# Nanobody side chains at the interface with a putative zinc protease

The target was a putative ATP-dependent zinc protease domain-containing protein, possibly a single domain of it.

Target sequence: MVRVIIKPFEKVRLYGKKVIEIIAKIDTGAYRSSIDKELAEELELREVGEKGFRSSLGRERRKLVKLKFELAGKLIETEVSVADRSRMKYKMIVGRRDLKGFSVKID

Starting nanobody, numbered sequentially along the chain: QVQLQESGGGLVQAGGSLRLSCVASGRISDTNPMVWFRQAPGKERKFVAAISGDNTLMAESVKGRFTISRDNAKNTVHLQMNSLKPEDTAVYYCHSYDIDNGKDYWGKGTQVTVSS

Modelled complex:
């Protein structure tokens, strides 16, 4: 099967209360995609659950929200975690769960 | 539940104009985005324009030529297409995504053909 080639940073189109475009980090080291808390609130994304995450400082629970987004012409509907990414350059990361059919080209 | 019906397609010469309409039957929230996609033969469906509330987003390839607008009283979205080029030839689909229930609604499409 032909896989869609993407770069480590890609323009994505997010579908929520409004449709916006951002640059997302493609993060093959992460299993689940994640989106900034303020961005999820701006798009009014629907909460669908909660999941625990571990860090060196202990456990953290993060909301899961339903997100429809477009990456390299493909529409993806998935559940993403919500995190405080206010100090991060990229307000969304796309994890391995949502990268089926893609190959990341590092150039 | 929700049905979308496109109209206004047809054959037009390059440089001409067309106005597409998408009428929704059923309940669509004023806050749900309404989106136009297009699909040329043998190509993947591509984003054209979106409107949600007062906000619009246009694909770069159509900026300055196409305008999207919404008439909430008539539950209708319009795509005004000016300065048409042969590369605008495609089936144009109306789309709505209901964020509250996660459901996609697609129209059947309307053909736009731009001759040179």
């Amino acid at each position: 099967m032909v896989r869609v080639i993407i770069k480590p940073f890609e323009k994505v189109r997010l579908y929520g209360k409004k449709v916006i475009e951002i640059i997302a980090k493609i993060d093959t080291g992460a299993y689940r995609s994640s989106i900034d808390k303020e961005l999820a609130e701006e798009l009014e994304l629907r909460e669908v659950g909660e999941k625990g995450f571990r860090s060196s400082l202990g456990r953290e629970r993060r909301k899961l929200v339903k997100l429809k987004f477009e990456l390299a012409g493909k529409l993806i509907e998935t559940e993403v975690s919500v995190a405080d990414r206010s100090r991060m350059k990229y307000k969304m990361i796309v994890g391995r769960r949502d990268l089926k059919g893609f190959s990341v080209k590092i150039d | 539940q929700v049905q979308l019906q496109e109209s206004g397609g047809g054959l037009v010469q390059a440089g001409g104009s067309l106005r597409l309409s998408c009428v929704a039957s059923g309940r669509i929230s004023d806050t749900n985005p309404m989106v136009w996609f297009r699909q040329a033969p043998g190509k993947e469906r591509k984003f054209v324009a979106a409107i949600s509330g007062d906000n619009t987003l246009m694909a770069e390839s159509v900026k300055g030529r196409f305008t999207i607008s919404r008439d909430n009283a008539k539950n209708t979205v319009h795509l005004q297409m000016n300065s048409l080029k042969p590369e605008d030839t495609a089936v144009y689909y109306c789309h709505s995504y209901d964020i509250d229930n996660g459901k996609d609604y697609w129209g059947k499409g309307t053909q736009v053909t731009v001759s040179s």

All structures and binding effects described here were computed, and none was measured.

## CDR2 and CDR3 beside the target's Gly16–Lys18 loop

The first variant made the change A50Y in CDR2, where the binder's alanine rested against target Val19. Predicted affinity fell sharply, and the starting sequence remained the working design. The model could not place the variant reliably, probably because a tyrosine ring needs far more room than a methyl group.

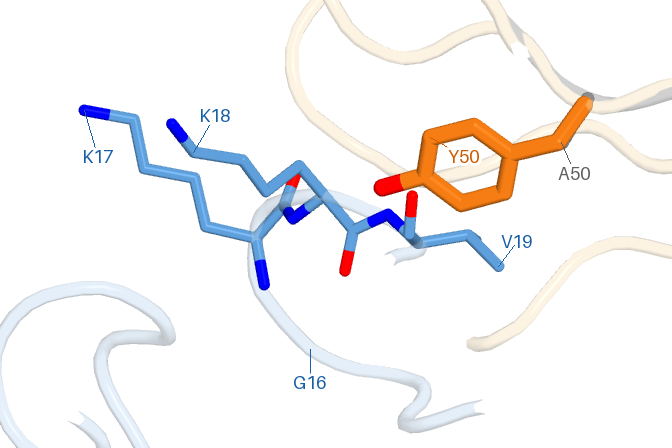
A50Y overlaid on the earlier pose, with the old side chain gray, the new one orange, and target Gly16, Lys17, Lys18 and Val19 blue. Dashes in these pictures mark polar contacts in a single prediction; only those that persist from model to model count as bonds in the text.

In CDR3, I99L altered a residue that lay against target Gly16 and Leu45. The variant scored above the start and became the working design. Leucine kept Gly16 and exchanged Leu45 for Lys17. The two side chains are isomers, so the gain likely came from shape, with leucine's more distant branch point suiting the loop.

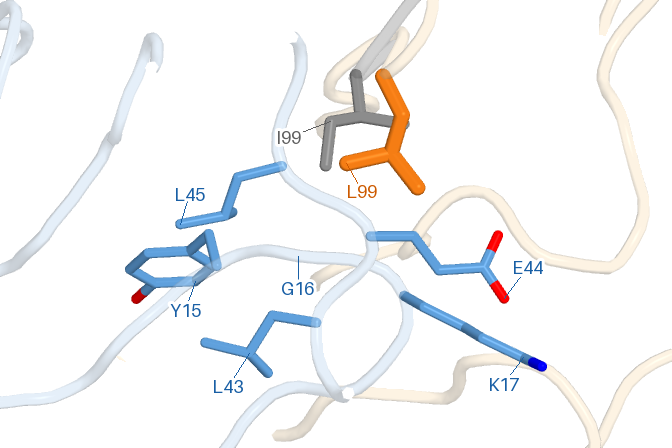
I99L with target Gly16, Lys17, Leu45 and their neighbors.

N55L replaced a CDR2 asparagine that only grazed target Lys18 and Val19. The predicted effect was strongly negative, and Asn55 stayed. No dependable complex emerged. Leucine cannot hydrogen-bond through its side chain and may have been too bulky and nonpolar here.

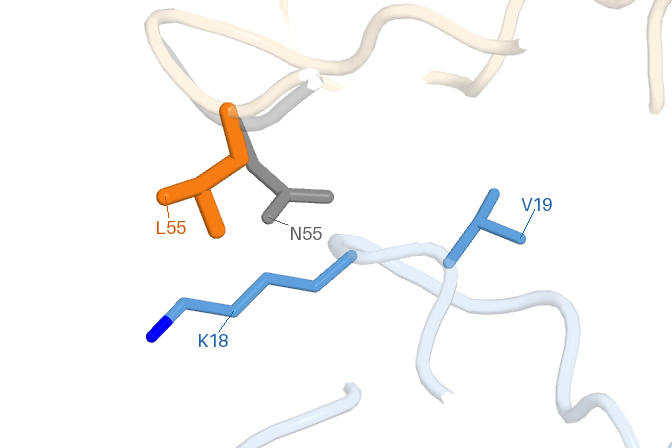
N55L superimposed on the earlier pose, beside target Lys18 and Val19.

## Contacts with target Tyr15 and Lys68

The binder's Val35, in CDR1, sat against target Tyr15 and was enlarged by V35W. This variant was much less likely to bind, by the model, and was dropped. Its position on the target was uncertain, suggesting that the space beside Tyr15 could not take an indole ring.

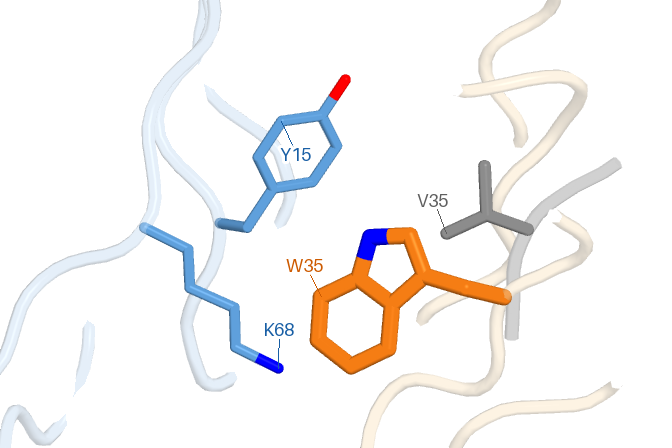
V35W with target Tyr15 and Lys68.

Y97F removed the hydroxyl from a CDR3 tyrosine that leaned on target Lys68. The change was computed to be unfavorable and was not kept. Phenylalanine touched Lys68 and Glu77, and the binder's Ser52 gained a hydrogen bond to the target's Gly16 backbone. However, binder Thr31 and Leu99 lost target Lys17, and binder Pro33 lost Gly16. A shift in seating may have cost more at that loop than it gained.

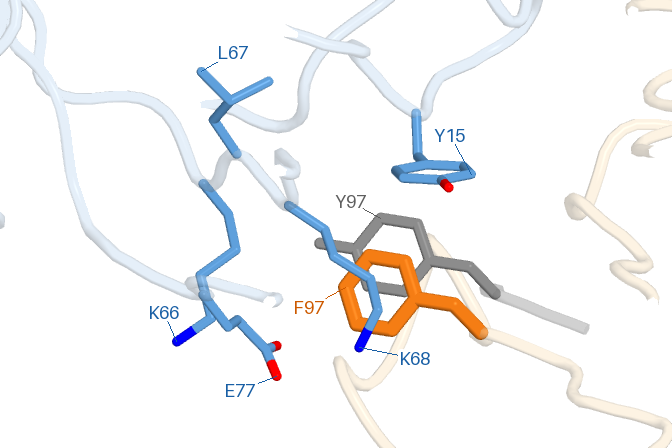
Y97F among target Tyr15, Lys66, Lys68 and Glu77.

## The Gly16 loop and its flanking strands

L99E put a charge where the binder's leucine met target Gly16 and Lys17. It scored far below the working design, so leucine was retained. The model found no convincing arrangement. Despite the nearby lysine, this site probably favors nonpolar contact, and the target's Glu44 may also have repelled a carboxylate.

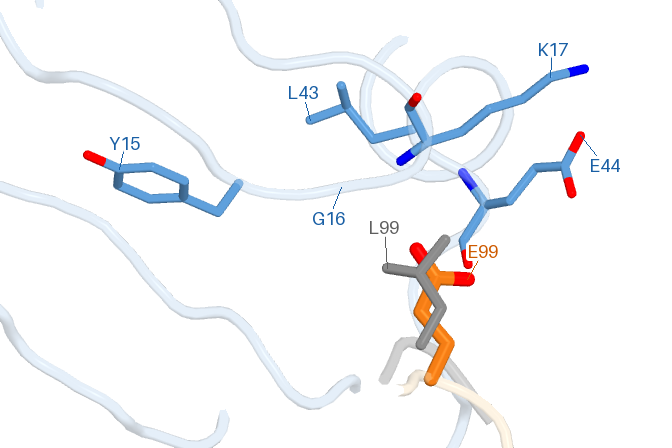
L99E laid over the earlier pose, near target Gly16, Lys17 and Glu44.

CDR2's Leu57 lay across target Arg13, Val19 and Glu21 before the change L57Q. Predicted affinity fell, and the change was discarded. Glutamine only brushed those residues and Ile20. Binder Ser52 gained a bond to the target's Gly16 backbone, but binder Thr31 and Pro33 lost their loop contacts. Leucine likely fitted better against valine and the hydrocarbon stems of the charged side chains.

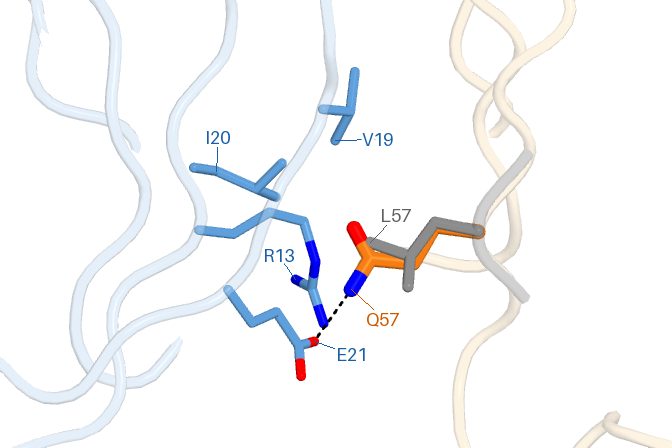
L57Q facing target Arg13, Val19, Ile20 and Glu21.

## CDR3 between target Arg46 and Glu77

G102D added an acidic side chain at a binder glycine that scarcely reached target Arg46 and Glu77. The change was computed to be highly unfavorable, and glycine stayed. With no trustworthy structure, the cause is uncertain, but repulsion from Glu77 could have outweighed attraction to Arg46.

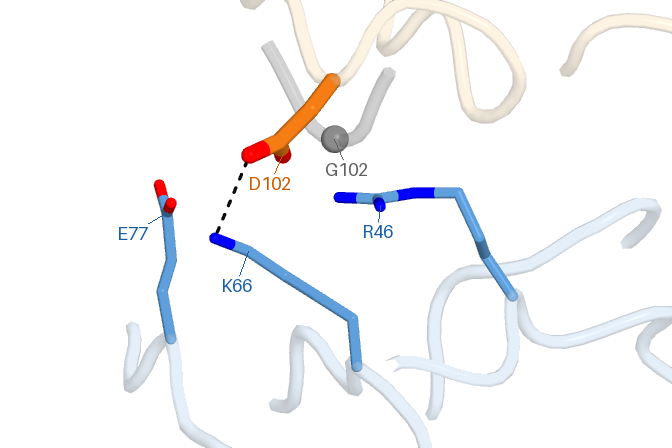
G102D with target Arg46, Lys66 and Glu77.

G102S gave the same lightly engaged glycine a hydroxyl-bearing side chain. The predicted effect was positive, and Ser102 joined Leu99 in the working design. Serine hydrogen-bonded to target Arg46 and touched Lys66. Elsewhere, binder Ser52 gained target Lys18, while binder Pro33 lost Gly16 and Leu99 lost Lys17. A small, neutral group that can donate or accept hydrogen bonds plausibly suited these mixed charges better than aspartate.

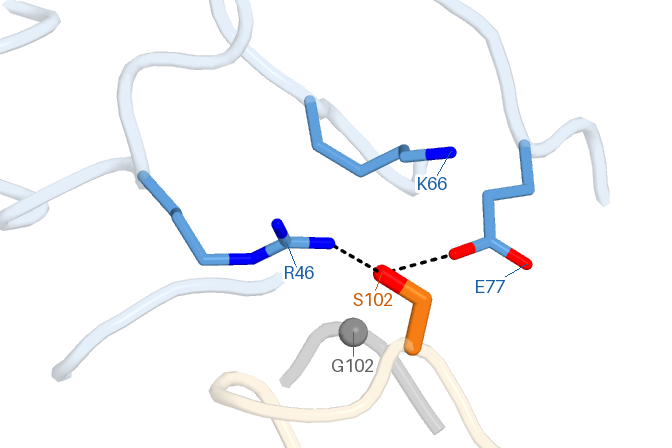
G102S with target Arg46, Lys66 and Glu77.

## CDR2 and CDR1 around target Val19

N55S shortened the binder's asparagine, which by then rested on target Lys18. The variant was more likely to bind, by the model, and became the working design. Serine kept Lys18 and hydrogen-bonded to the target's Val19 backbone. Binder Ser52 bonded to the Gly16 backbone, Leu99 regained Lys17, and Pro33 moved from Val19 to Tyr15, although binder His95 lost its bond to target Lys68. A short polar side chain probably let CDR2 approach the target's backbone in a way leucine could not.

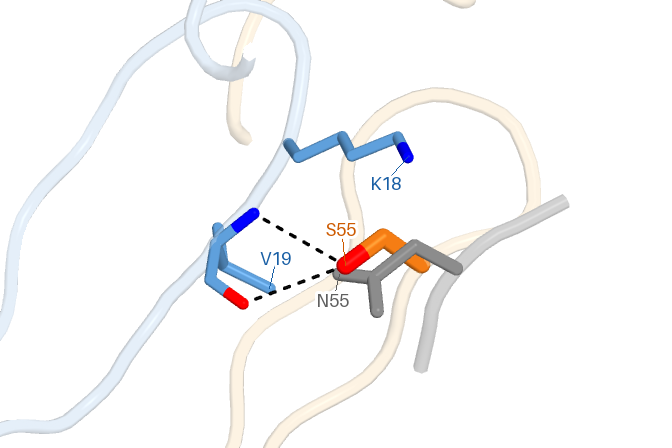
N55S beside target Lys18 and Val19.

P33E replaced the CDR1 proline that contacted target Tyr15 and Gly16. Predicted affinity fell steeply, and proline was kept. The variant had no well-defined placement. Glutamate may have both loosened the binder's backbone and pushed a charge against an uncharged patch.

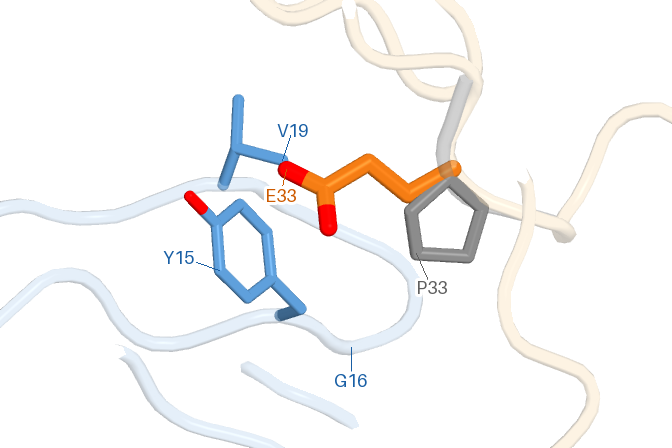
P33E overlaid on the earlier pose, with target Tyr15, Gly16 and Val19.

## Position 97 and the body of CDR2

Y97A stripped the ring from the binder tyrosine lying against target Lys68. The variant scored below the working design and was set aside. Alanine still touched Lys68, and binder His95 regained its bond to that lysine. Binder Ser102 bonded to target Lys66 in place of Arg46, while Leu99 lost Lys17. As with phenylalanine, the effect seemed to spread beyond the altered residue.

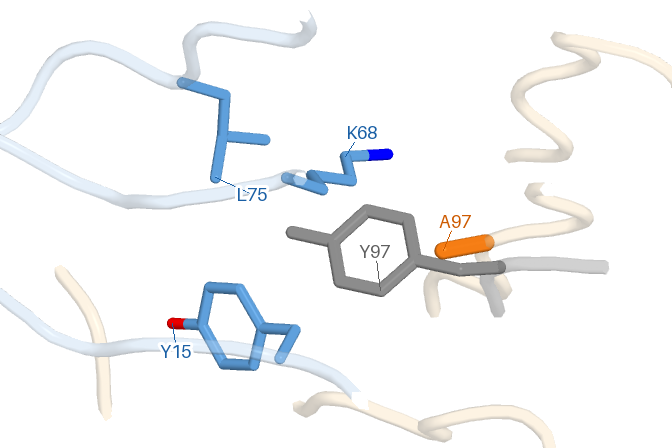
Y97A with target Tyr15, Lys68 and Leu75.

I51F enlarged a CDR2 isoleucine that had only marginal contact with target Val19. The predicted effect was strongly negative, so isoleucine remained. Phenylalanine made no consistent target contact. Binder Pro33 regained Val19, but Ser55 lost its bond to that residue's backbone. This position usually points into the nanobody's core, so the ring may have displaced CDR2 from within.

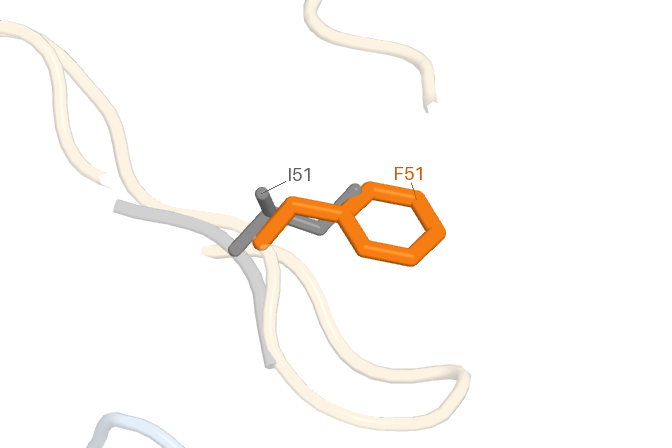
I51F, with no target residue close enough to be drawn.

L57W placed an indole where the binder's leucine spanned target Arg13, Val19 and Glu21. It scored far below the working design and was not adopted. The model could not settle on a complex. Together with the glutamine variant, this suggested a need for both nonpolar character and moderate size.

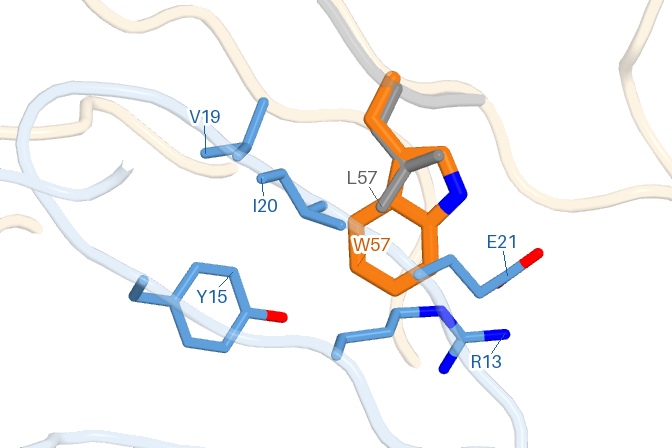
L57W superimposed on the earlier pose, facing target Arg13, Tyr15, Val19 and Glu21.

## The Arg46 edge and the Tyr15 face

D100S changed a CDR3 aspartate that only skimmed target Arg46. The change was computed to be very unfavorable, and aspartate stayed. Serine had no lasting target contact, binder Leu99 lost Lys17, and Ser102 lost its bond to Arg46. Aspartate's weak direct contact does not explain so large an effect; it may have shaped CDR3 or attracted the arginine from a distance.

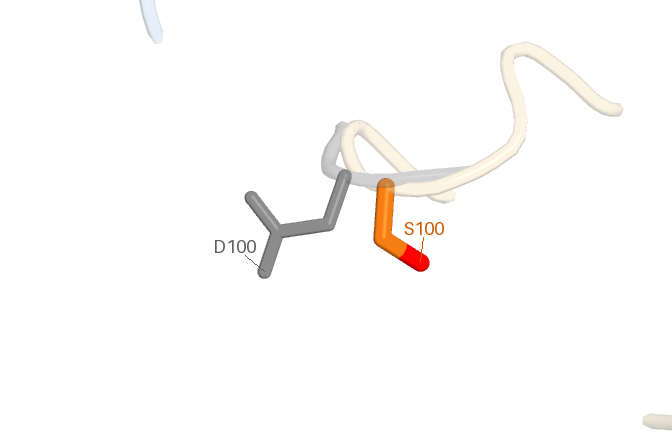
D100S with the old binder laid onto the new pose and no target residue close enough to be drawn.

V35M lengthened the binder valine that met target Tyr15. By the model, the variant was far less likely to bind, and Val35 was retained. No reliable structure resulted. Flexible methionine fared badly just as rigid tryptophan had, pointing to a site with little spare room.

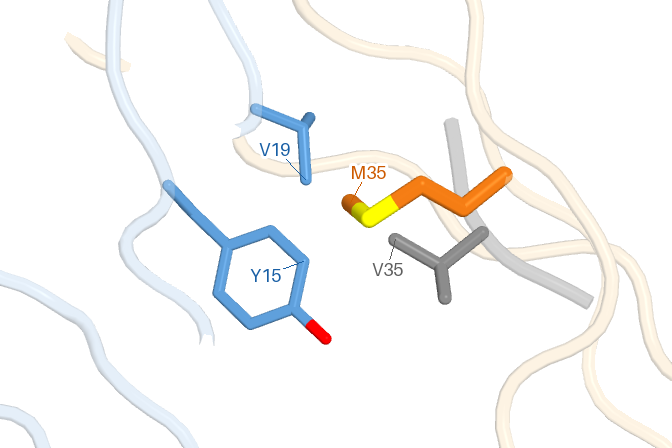
V35M with target Tyr15 and Val19.

Y97I put a branched aliphatic side chain in place of the binder tyrosine on target Lys68. The predicted effect was about neutral, and the working design kept tyrosine. Isoleucine touched Lys68 and added Tyr15, while binder Leu99 lost Lys17 and Ser102 lost its Arg46 bond. The added contact may have offset those losses, which the alanine variant had also suffered. Neither a ring nor a hydroxyl appeared essential, though nonpolar bulk alone had not sufficed with phenylalanine.

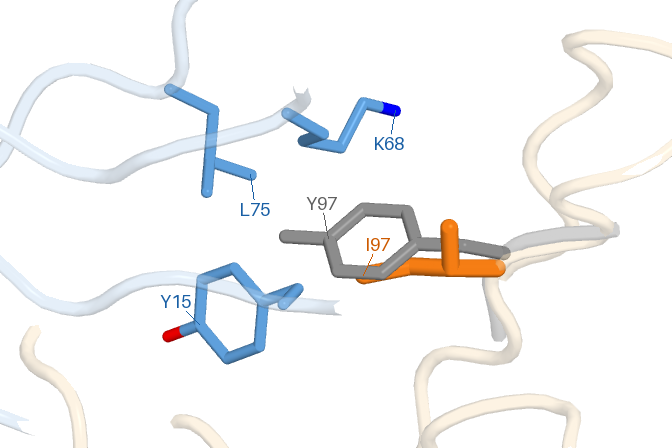
Y97I with target Tyr15, Lys68 and Leu75.

D100V made the binder aspartate at the fringe of target Arg46 nonpolar. Predicted affinity fell a long way, and the change was discarded. The model gave no credible placement. Since polar serine had also fared badly, the carboxylate itself probably mattered.

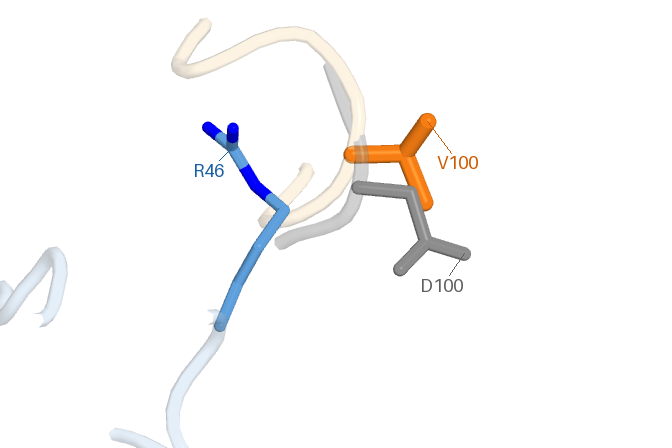
D100V laid over the earlier pose, near target Arg46.

## The complete interface

The best design overall carried N55S, I99L and G102S, and it scored far above the start, with a confidently modelled interface.

Final nanobody: QVQLQESGGGLVQAGGSLRLSCVASGRISDTNPMVWFRQAPGKERKFVAAISGDSTLMAESVKGRFTISRDNAKNTVHLQMNSLKPEDTAVYYCHSYDLDNSKDYWGKGTQVTVSS

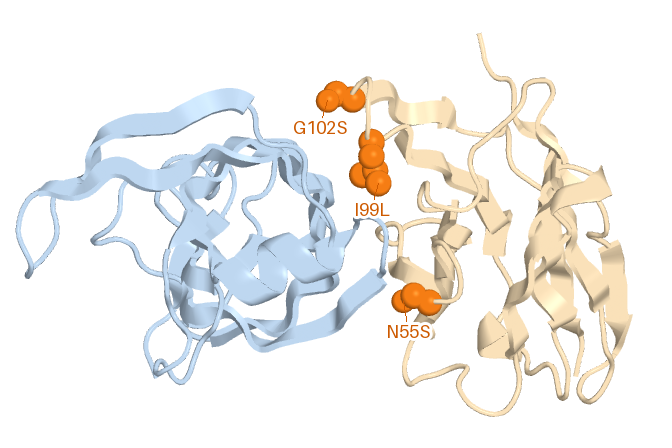
The whole final complex, with the target pale blue, the binder pale orange and the side chains that differ from the start as orange spheres.

Along the target's Arg13–Glu21 segment, the predictions favored compact nonpolar binder residues: Pro33 and Val35 against Tyr15, Ala50 against Val19, Leu57 across Arg13, Val19 and Glu21, and Leu99 against Gly16 and Lys17. Small hydroxyl side chains suited the exposed backbone, with binder Ser52 bonding to Gly16 and Lys17, and Ser55 to Val19.

At the neighboring charged patch, the predictions favored neutral Ser102, which in the final model bonded to both target Arg46 and Glu77, with the binder's Asp100 kept nearby. Tyrosine or isoleucine served at binder position 97, against target Lys68. Binder Asp104 formed a salt bridge with that lysine despite lying near Glu77, and framework Phe37 and Trp106 met target Leu75, but these positions were not varied.

The predictions argued against extra bulk at binder positions 35, 50, 51 and 57, glutamine at 57, leucine at 55, alanine or phenylalanine at 97, new negative charges at 33, 99 or 102, and removal of Asp100. They favored modest adjustments of shape and well-placed hydroxyls over larger side chains.